# A nanobody against stage 0 sporulation protein F

The target is stage 0 sporulation protein F from Bacillaceae, a response regulator in the phosphorelay that initiates sporulation. The site in question combines helices and loops, with hydrophobic side chains lying beside acidic ones.

Target sequence: MVILVVDDEIGIRLLLEDILSHEGFTVITAENGKEALKQIEIHSIDLMMLDYKLPIIDGIEVVQHLHKNNCGIPVILMSGLIETASEKTENFPQVKSLLEKPFDIQKVVQLVKDILAKSS

Starting nanobody sequence: QVQLVESGGGSVQAGGSLRLSCAASGTTSSILFMGWFRQAPGKEREGVAALRTGTGRTYYADSVKGRFTVSLDNAKNTVYLQMNSLKPEDTALYYCAAFVFLFLGGIYYGVIIYWGQGTQVTVSA

Numbering runs sequentially along each chain, without an antibody scheme. At the start, the binder's CDR3 loop covers target Ile10, Gly11, Ile12, Leu14 and Leu15 on one helix, along with the stretch from Pro102 to Ile105. CDR1 and CDR2 meet that helix around target Asp18. Every structure and binding effect described here is computed, and none is measured.

## Phenylalanine 99 to tryptophan, isoleucine 107 to tyrosine

Problem: What happens when two CDR3 residues grow, phenylalanine 99 to tryptophan and isoleucine 107 to tyrosine?

Solution: The pair is predicted to be very damaging. Trp99 still meets target Ile10 and Leu14, while Tyr107 keeps target Phe103 and Asp104 but loses Pro102. Binder Arg57 gains a hydrogen bond to target Ser21. The extra bulk may fit poorly, though neither mutation can be blamed separately.

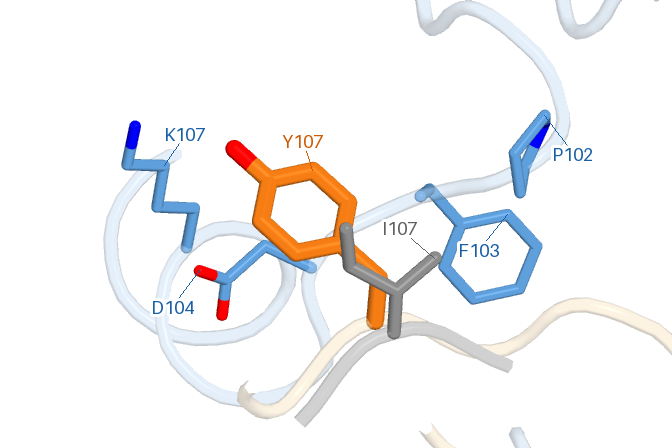
Isoleucine 107 to tyrosine, with the old side chain gray, the new one orange, and target Pro102, Phe103, Asp104 and Lys107 blue. In every panel, a dashed line is a polar contact in that particular model; the text counts only contacts that most of the models share.

## Phenylalanine 103 to tyrosine

Problem: Mutating binder phenylalanine 103 to tyrosine adds one hydroxyl to CDR3. Does it matter?

Solution: It is expected to reduce affinity. Either ring lies against target Leu15 and Ile105. Those side chains cannot form hydrogen bonds, so the hydroxyl may give up water without finding a new partner.

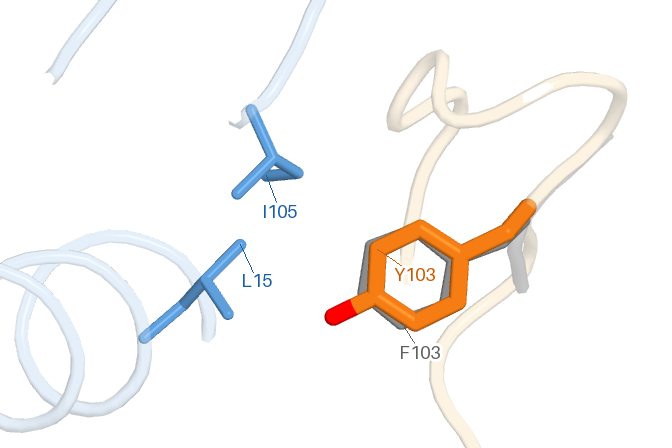
Binder phenylalanine 103 to tyrosine, beside target Leu15 and Ile105.

## Phenylalanine 101 to leucine, tyrosine 109 to glycine

Problem: How does CDR3 respond to changing phenylalanine 101 to leucine and tyrosine 109 to glycine?

Solution: This variant is predicted to be severely harmful. Phe101 originally rests on target Gly11 and Leu15, and Tyr109 on target Pro102, but the mutated binder cannot be placed reliably. Losing two rings removes surface, and glycine may loosen the loop; either could contribute.

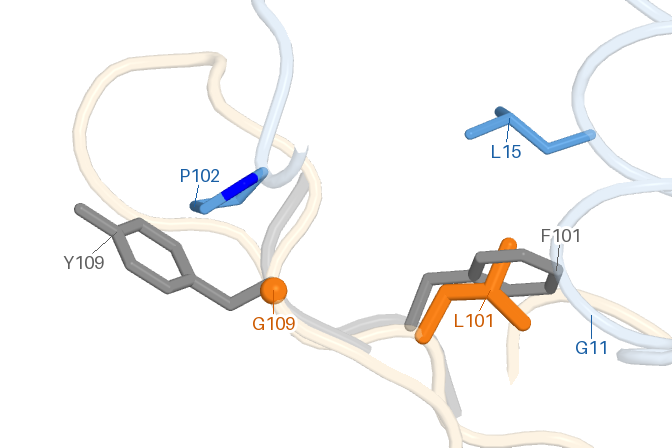
Phenylalanine 101 to leucine and tyrosine 109 to glycine, with target Gly11, Leu15 and Pro102.

## Phenylalanine 103 to tyrosine, glycine 106 to lysine

Problem: What if binder phenylalanine 103 to tyrosine comes with a second CDR3 mutation, glycine 106 to lysine?

Solution: The combination is predicted to be damaging. Lys106 preserves glycine's backbone hydrogen bond with target Ile105 and reaches target Gln106. Tyr103 holds target Ile105 but leaves Leu15. Since the tyrosine also fares worse alone, the lysine's added contact appears insufficient to rescue it.

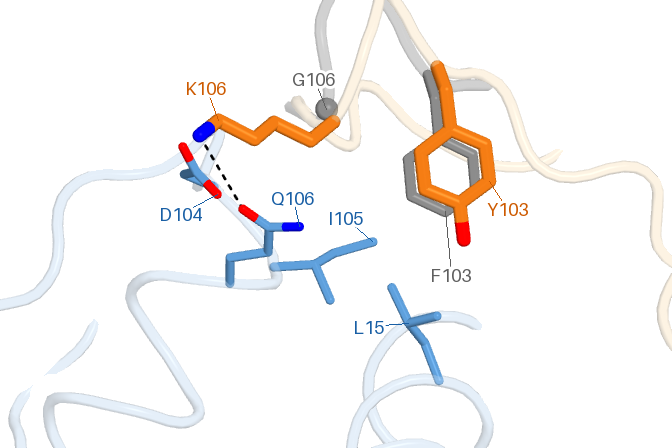
Glycine 106 to lysine and phenylalanine 103 to tyrosine, near target Leu15, Asp104, Ile105 and Gln106.

## Phenylalanine 33 to tryptophan

Problem: In CDR1, what follows from mutating phenylalanine 33 to tryptophan?

Solution: The mutation is expected to reduce affinity sharply. Both rings touch target Leu14 and Asp18, but binder Tyr59 now loses its packing and hydrogen bond with Asp18. A new bond from binder Tyr108 to target Glu9 does not compensate. The larger ring plausibly disturbs its neighbors.

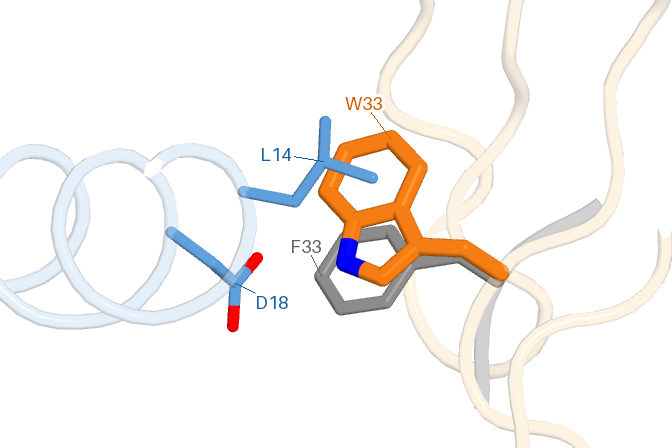
Phenylalanine 33 to tryptophan, with target Leu14 and Asp18.

## Phenylalanine 99 to valine, tyrosine 108 to phenylalanine

Problem: What comes of trimming two CDR3 residues, phenylalanine 99 to valine and tyrosine 108 to phenylalanine?

Solution: Together they are predicted to be harmful. Val99 reaches target Leu14 but no longer Ile10. Phe108 keeps the backbone bond with target Phe103, while trading packing there for target Gly11. Binder Phe101 leaves Gly11, and binder Tyr59 stops packing against target Asp18. Thinner coverage of the helix may be responsible.

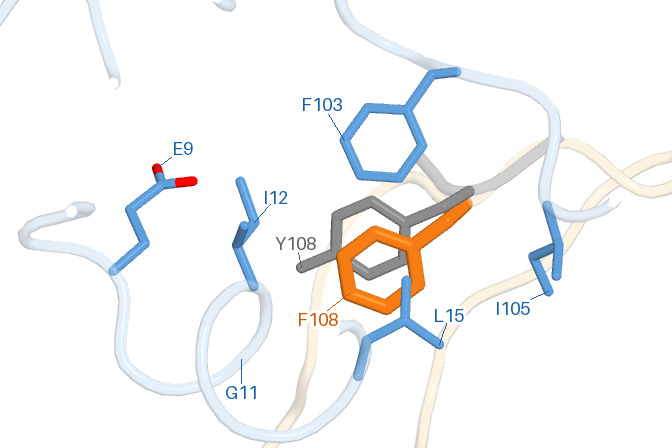
Tyrosine 108 to phenylalanine, among target Gly11, Ile12, Leu15 and Phe103.

## Tyrosine 109 to leucine, valine 111 to tyrosine

Problem: Further along CDR3, how do tyrosine 109 to leucine and valine 111 to tyrosine fare?

Solution: They are expected to enhance affinity, and this variant replaces the start as the best design so far. Leu109 maintains the contact with target Pro102. Where Val111 meets only target Gly11, Tyr111 also lies against target Glu9 and hydrogen bonds to both Glu9 and the Gly11 backbone. Binder Phe33 gains target Leu15 and binder Phe99 gains Gly11, although binder Ile107 leaves target Phe103. The new bonds are a plausible cause, but this pair cannot isolate them.

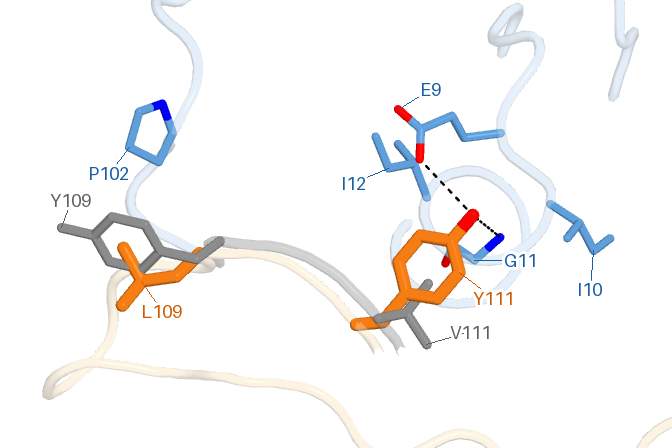
Valine 111 to tyrosine and tyrosine 109 to leucine, with target Glu9, Ile10, Gly11, Ile12 and Pro102.

## Tyrosine 111 to phenylalanine

Problem: What does removing a hydroxyl do, by mutating binder tyrosine 111 to phenylalanine?

Solution: It is predicted to be highly damaging. Phe111 lies against target Glu9, Ile10 and Gly11, but both hydrogen bonds disappear. Binder Phe33 also loses target Leu15, and binder Ala50 loses target Leu14. Because only the hydroxyl differs, this suggests that its bonds help seat the binder in a way the ring alone cannot.

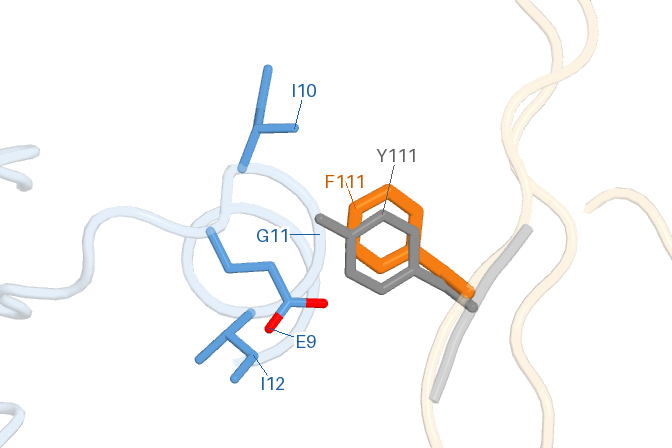
Tyrosine 111 to phenylalanine, beside target Glu9, Ile10, Gly11 and Ile12.

## Leucine 32 to phenylalanine, leucine 109 to phenylalanine

Problem: What about two added rings, leucine 32 to phenylalanine in CDR1 and leucine 109 to phenylalanine in CDR3?

Solution: Reduced affinity is expected. Leu32 only grazes target Leu15, and Phe32 finds no lasting contact. Phe109 meets target Pro102 as leucine does. Meanwhile binder Tyr111 loses its hydrogen bond to target Glu9, an indirect effect that may explain the decline.

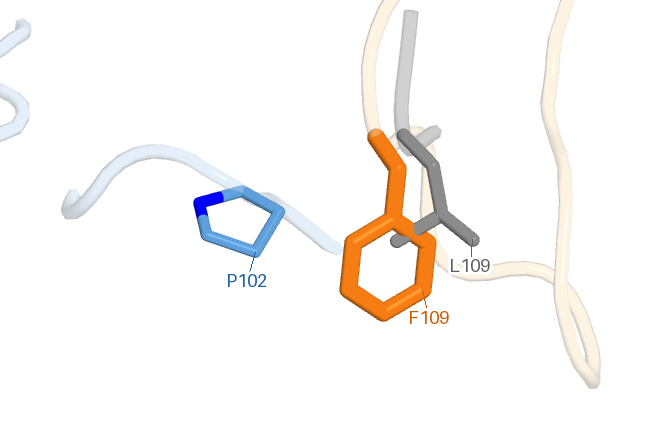
Leucine 109 to phenylalanine, next to target Pro102.

## Phenylalanine 33 to lysine

Problem: With target Asp18 nearby, how does binder phenylalanine 33 to lysine turn out?

Solution: The mutation is predicted to be very harmful. Phe33 spans target Leu14, Leu15 and Asp18, whereas the lysine variant yields no dependable arrangement of the complex. Lysine can pair with aspartate in principle, but it is probably a poor substitute for a ring covering two leucines.

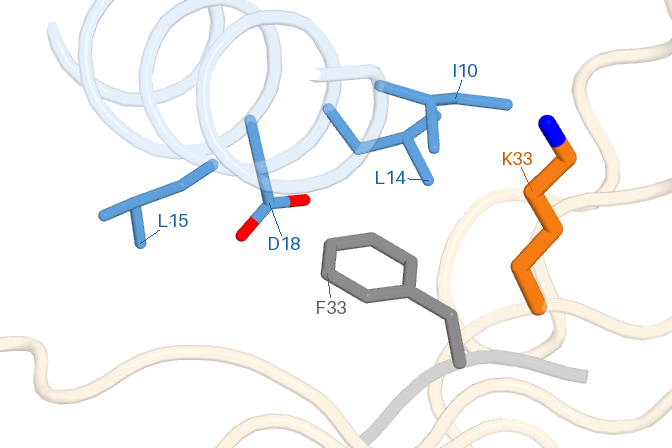
Phenylalanine 33 to lysine, with target Ile10, Leu14, Leu15 and Asp18.

## Leucine 32 to valine, phenylalanine 33 to aspartate

Problem: What if CDR1 takes leucine 32 to valine and phenylalanine 33 to aspartate?

Solution: A large reduction in affinity is expected. The binder's position becomes uncertain, so no new contacts can be assigned. Aspartate removes the ring from target Leu14 and Leu15 and could repel target Asp18. Leu32 has only a faint contact to lose, though its mutation may contribute.

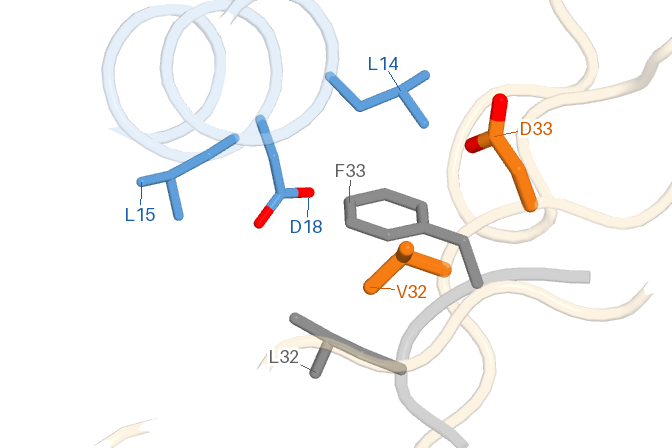
Phenylalanine 33 to aspartate and leucine 32 to valine, with target Leu14, Leu15 and Asp18.

## Phenylalanine 101 to tyrosine

Problem: What does a hydroxyl do when added by mutating phenylalanine 101 to tyrosine in CDR3?

Solution: Here it is predicted to be advantageous, and it joins the best design so far. Tyr101 retains the packing against target Gly11 and Leu15 and adds a hydrogen bond to the Gly11 backbone. Glycine leaves its backbone accessible, which likely gives this hydroxyl the partner missing at binder position 103.

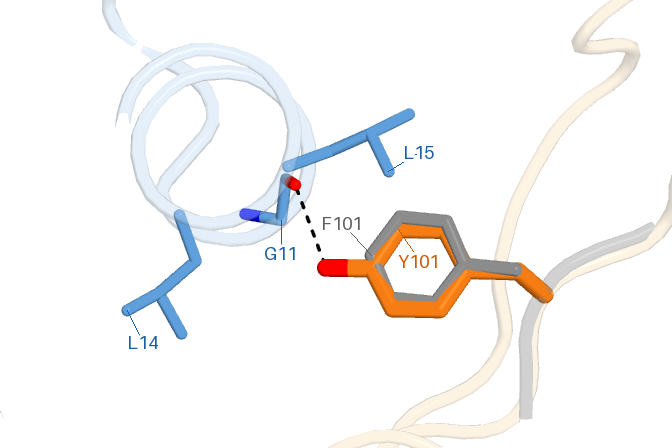
Phenylalanine 101 to tyrosine, near target Gly11, Leu14 and Leu15.

## Phenylalanine 33 to isoleucine, tyrosine 111 to leucine

Problem: How does the binder fare with two aliphatic replacements, phenylalanine 33 to isoleucine and tyrosine 111 to leucine?

Solution: The variant is predicted to be strongly damaging. Ile33 keeps target Leu14 but loses Leu15 and Asp18. Leu111 touches only target Gly11, without either hydrogen bond. Binder Phe37, Arg52 and Arg57 lose packing against target Ile10, Asp18 and Ser21, respectively. Arg52 gains a salt bridge to target Glu17, and binder Tyr101 bonds to the backbones of target Leu14 and Leu15. The binder seems to shift, with new bonds that do not repay the losses.

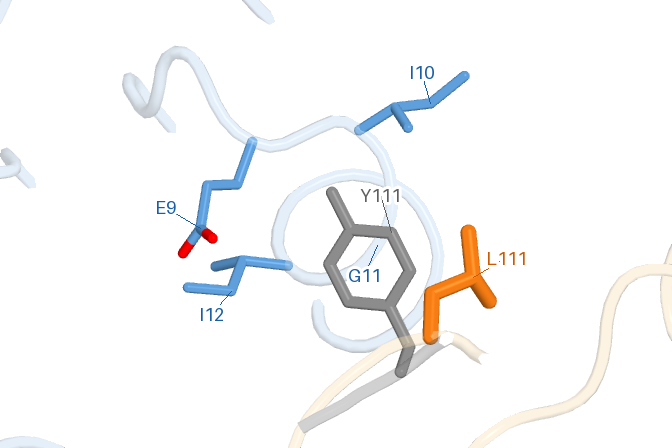
Tyrosine 111 to leucine, beside target Glu9, Ile10, Gly11 and Ile12.

## Arginine 52 to asparagine, tyrosine 108 to valine

Problem: What results from arginine 52 to asparagine in CDR2, with tyrosine 108 to valine in CDR3?

Solution: The pair is predicted to be helpful, and both mutations are carried forward. Asn52 replaces the salt bridge and packing at target Asp18 with a hydrogen bond. Val108 keeps target Leu15 and Phe103, including the backbone bond, and exchanges target Ile12 for Ile105. Binder Tyr111 picks up Ile12 and binder Ile107 gains target Pro102, while binder Tyr59 leaves target Leu14. Valine favors an extended backbone and may suit this pairing with the target loop, but the credit cannot be divided.

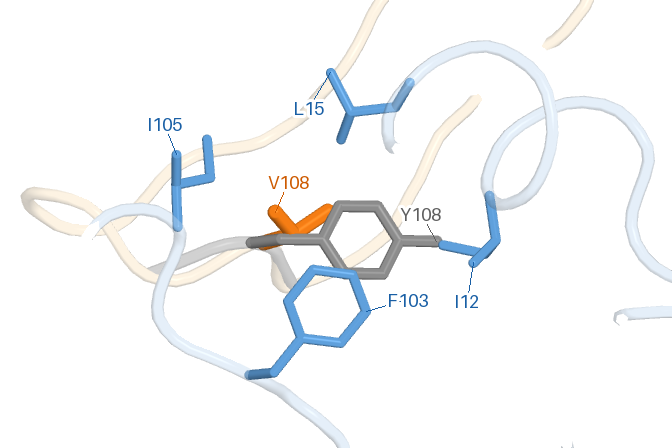
Tyrosine 108 to valine, among target Ile12, Leu15, Phe103 and Ile105.

## Isoleucine 107 to methionine

Problem: What does a more flexible CDR3 side chain bring, with isoleucine 107 to methionine?

Solution: It is predicted to be tolerated, with no clear gain, so isoleucine stays. Met107 keeps target Pro102 and swaps target Asp104 for Phe103, apparently an even trade.

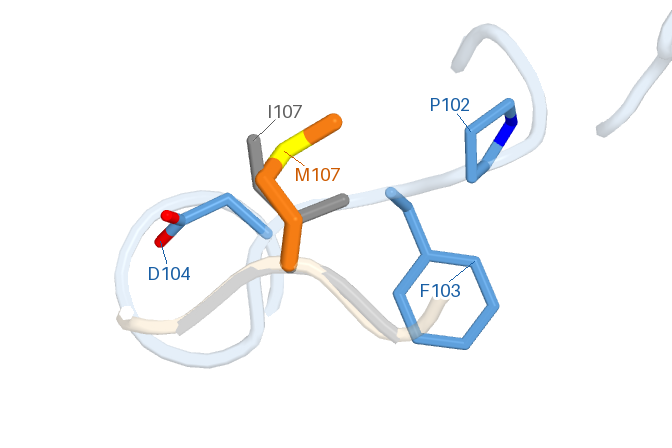
Isoleucine 107 to methionine, with target Pro102, Phe103 and Asp104.

## Phenylalanine 99 to isoleucine, glycine 106 to lysine

Problem: How do phenylalanine 99 to isoleucine and glycine 106 to lysine combine in CDR3?

Solution: Affinity is expected to stay about the same, and neither is kept. Phe99 covers target Ile10, Gly11 and Leu14, whereas Ile99 merely brushes Ile10 and Leu14. Lys106 retains the backbone bond and adds packing against target Ile105 and Gln106. Binder Tyr59 and Ile107 regain target Leu14 and Phe103, respectively. Gains and losses may cancel, or both mutations may matter little.

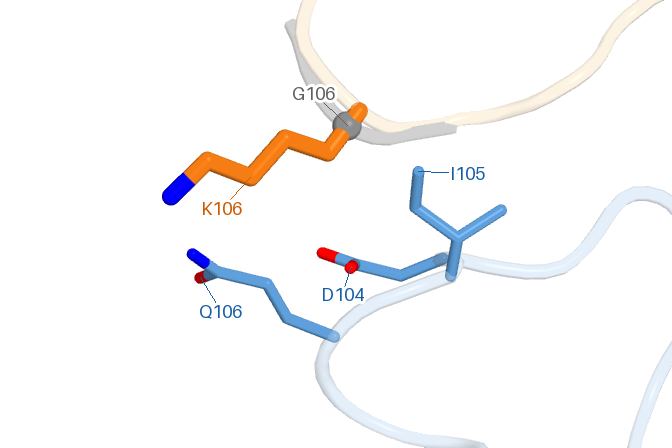
Glycine 106 to lysine, near target Asp104, Ile105 and Gln106.

## Alanine 50 to isoleucine

Problem: What is the effect of enlarging alanine 50 to isoleucine in CDR2?

Solution: The mutation is predicted to be harmless but no improvement, so alanine remains. Both residues touch target Leu14, and binder Phe99 loses target Ile10. The added bulk finds no new partner.

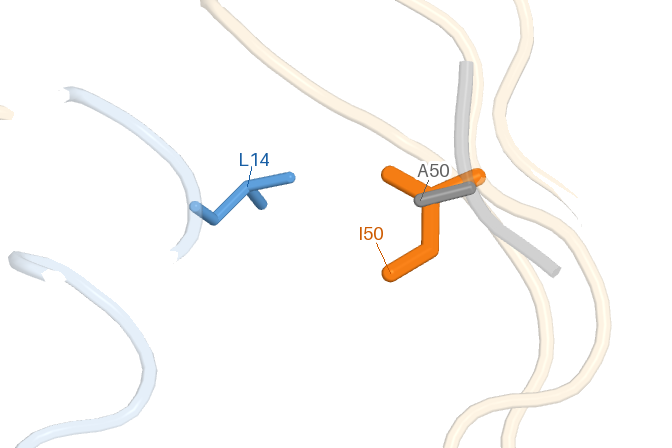
Alanine 50 to isoleucine, beside target Leu14.

## The resulting design

The overall best design carries arginine 52 to asparagine, phenylalanine 101 to tyrosine, tyrosine 108 to valine, tyrosine 109 to leucine and valine 111 to tyrosine. Together they are expected to enhance affinity greatly over the start, and the interface is modelled with confidence.

Final sequence: QVQLVESGGGSVQAGGSLRLSCAASGTTSSILFMGWFRQAPGKEREGVAALNTGTGRTYYADSVKGRFTVSLDNAKNTVYLQMNSLKPEDTALYYCAAFVYLFLGGIVLGYIIYWGQGTQVTVSA

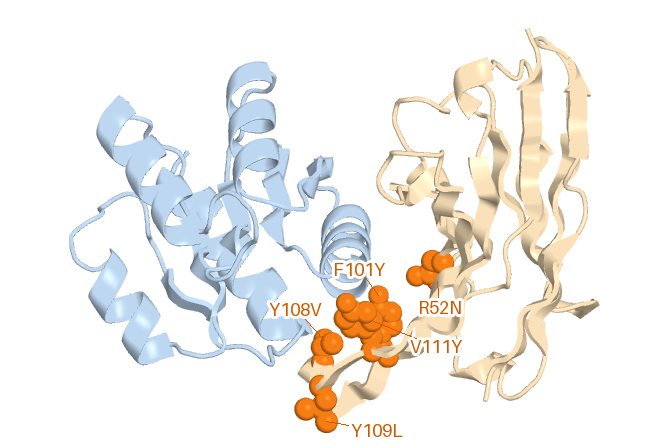
The whole final complex, with the target pale blue, the binder pale orange and side chains that differ from the start as orange spheres.

## What this target wants from a binder

The predictions favor aromatic cover for the target helix, with hydroxyls where they find partners. Binder position 33 prefers phenylalanine over target Leu14 and Leu15, and binder position 103 prefers it against target Leu15 and Ile105. Tyrosine suits binder positions 101 and 111, where both bond to the target's Gly11 backbone and Tyr111 also bonds to target Glu9.

Around this core, the favored design has backbone bonds from binder Gly106 and Val108 to target Ile105 and Phe103, and hydrophobic binder residues 107 and 109 against target Pro102. Binder Asn52 and Tyr59 hydrogen bond to target Asp18, so a salt bridge there appears optional. Binder positions 50 and 107 allow some hydrophobic variation.

The predictions argue against charge or extra bulk at binder position 33, a hydroxyl at 103, and loss of the hydroxyl at 111.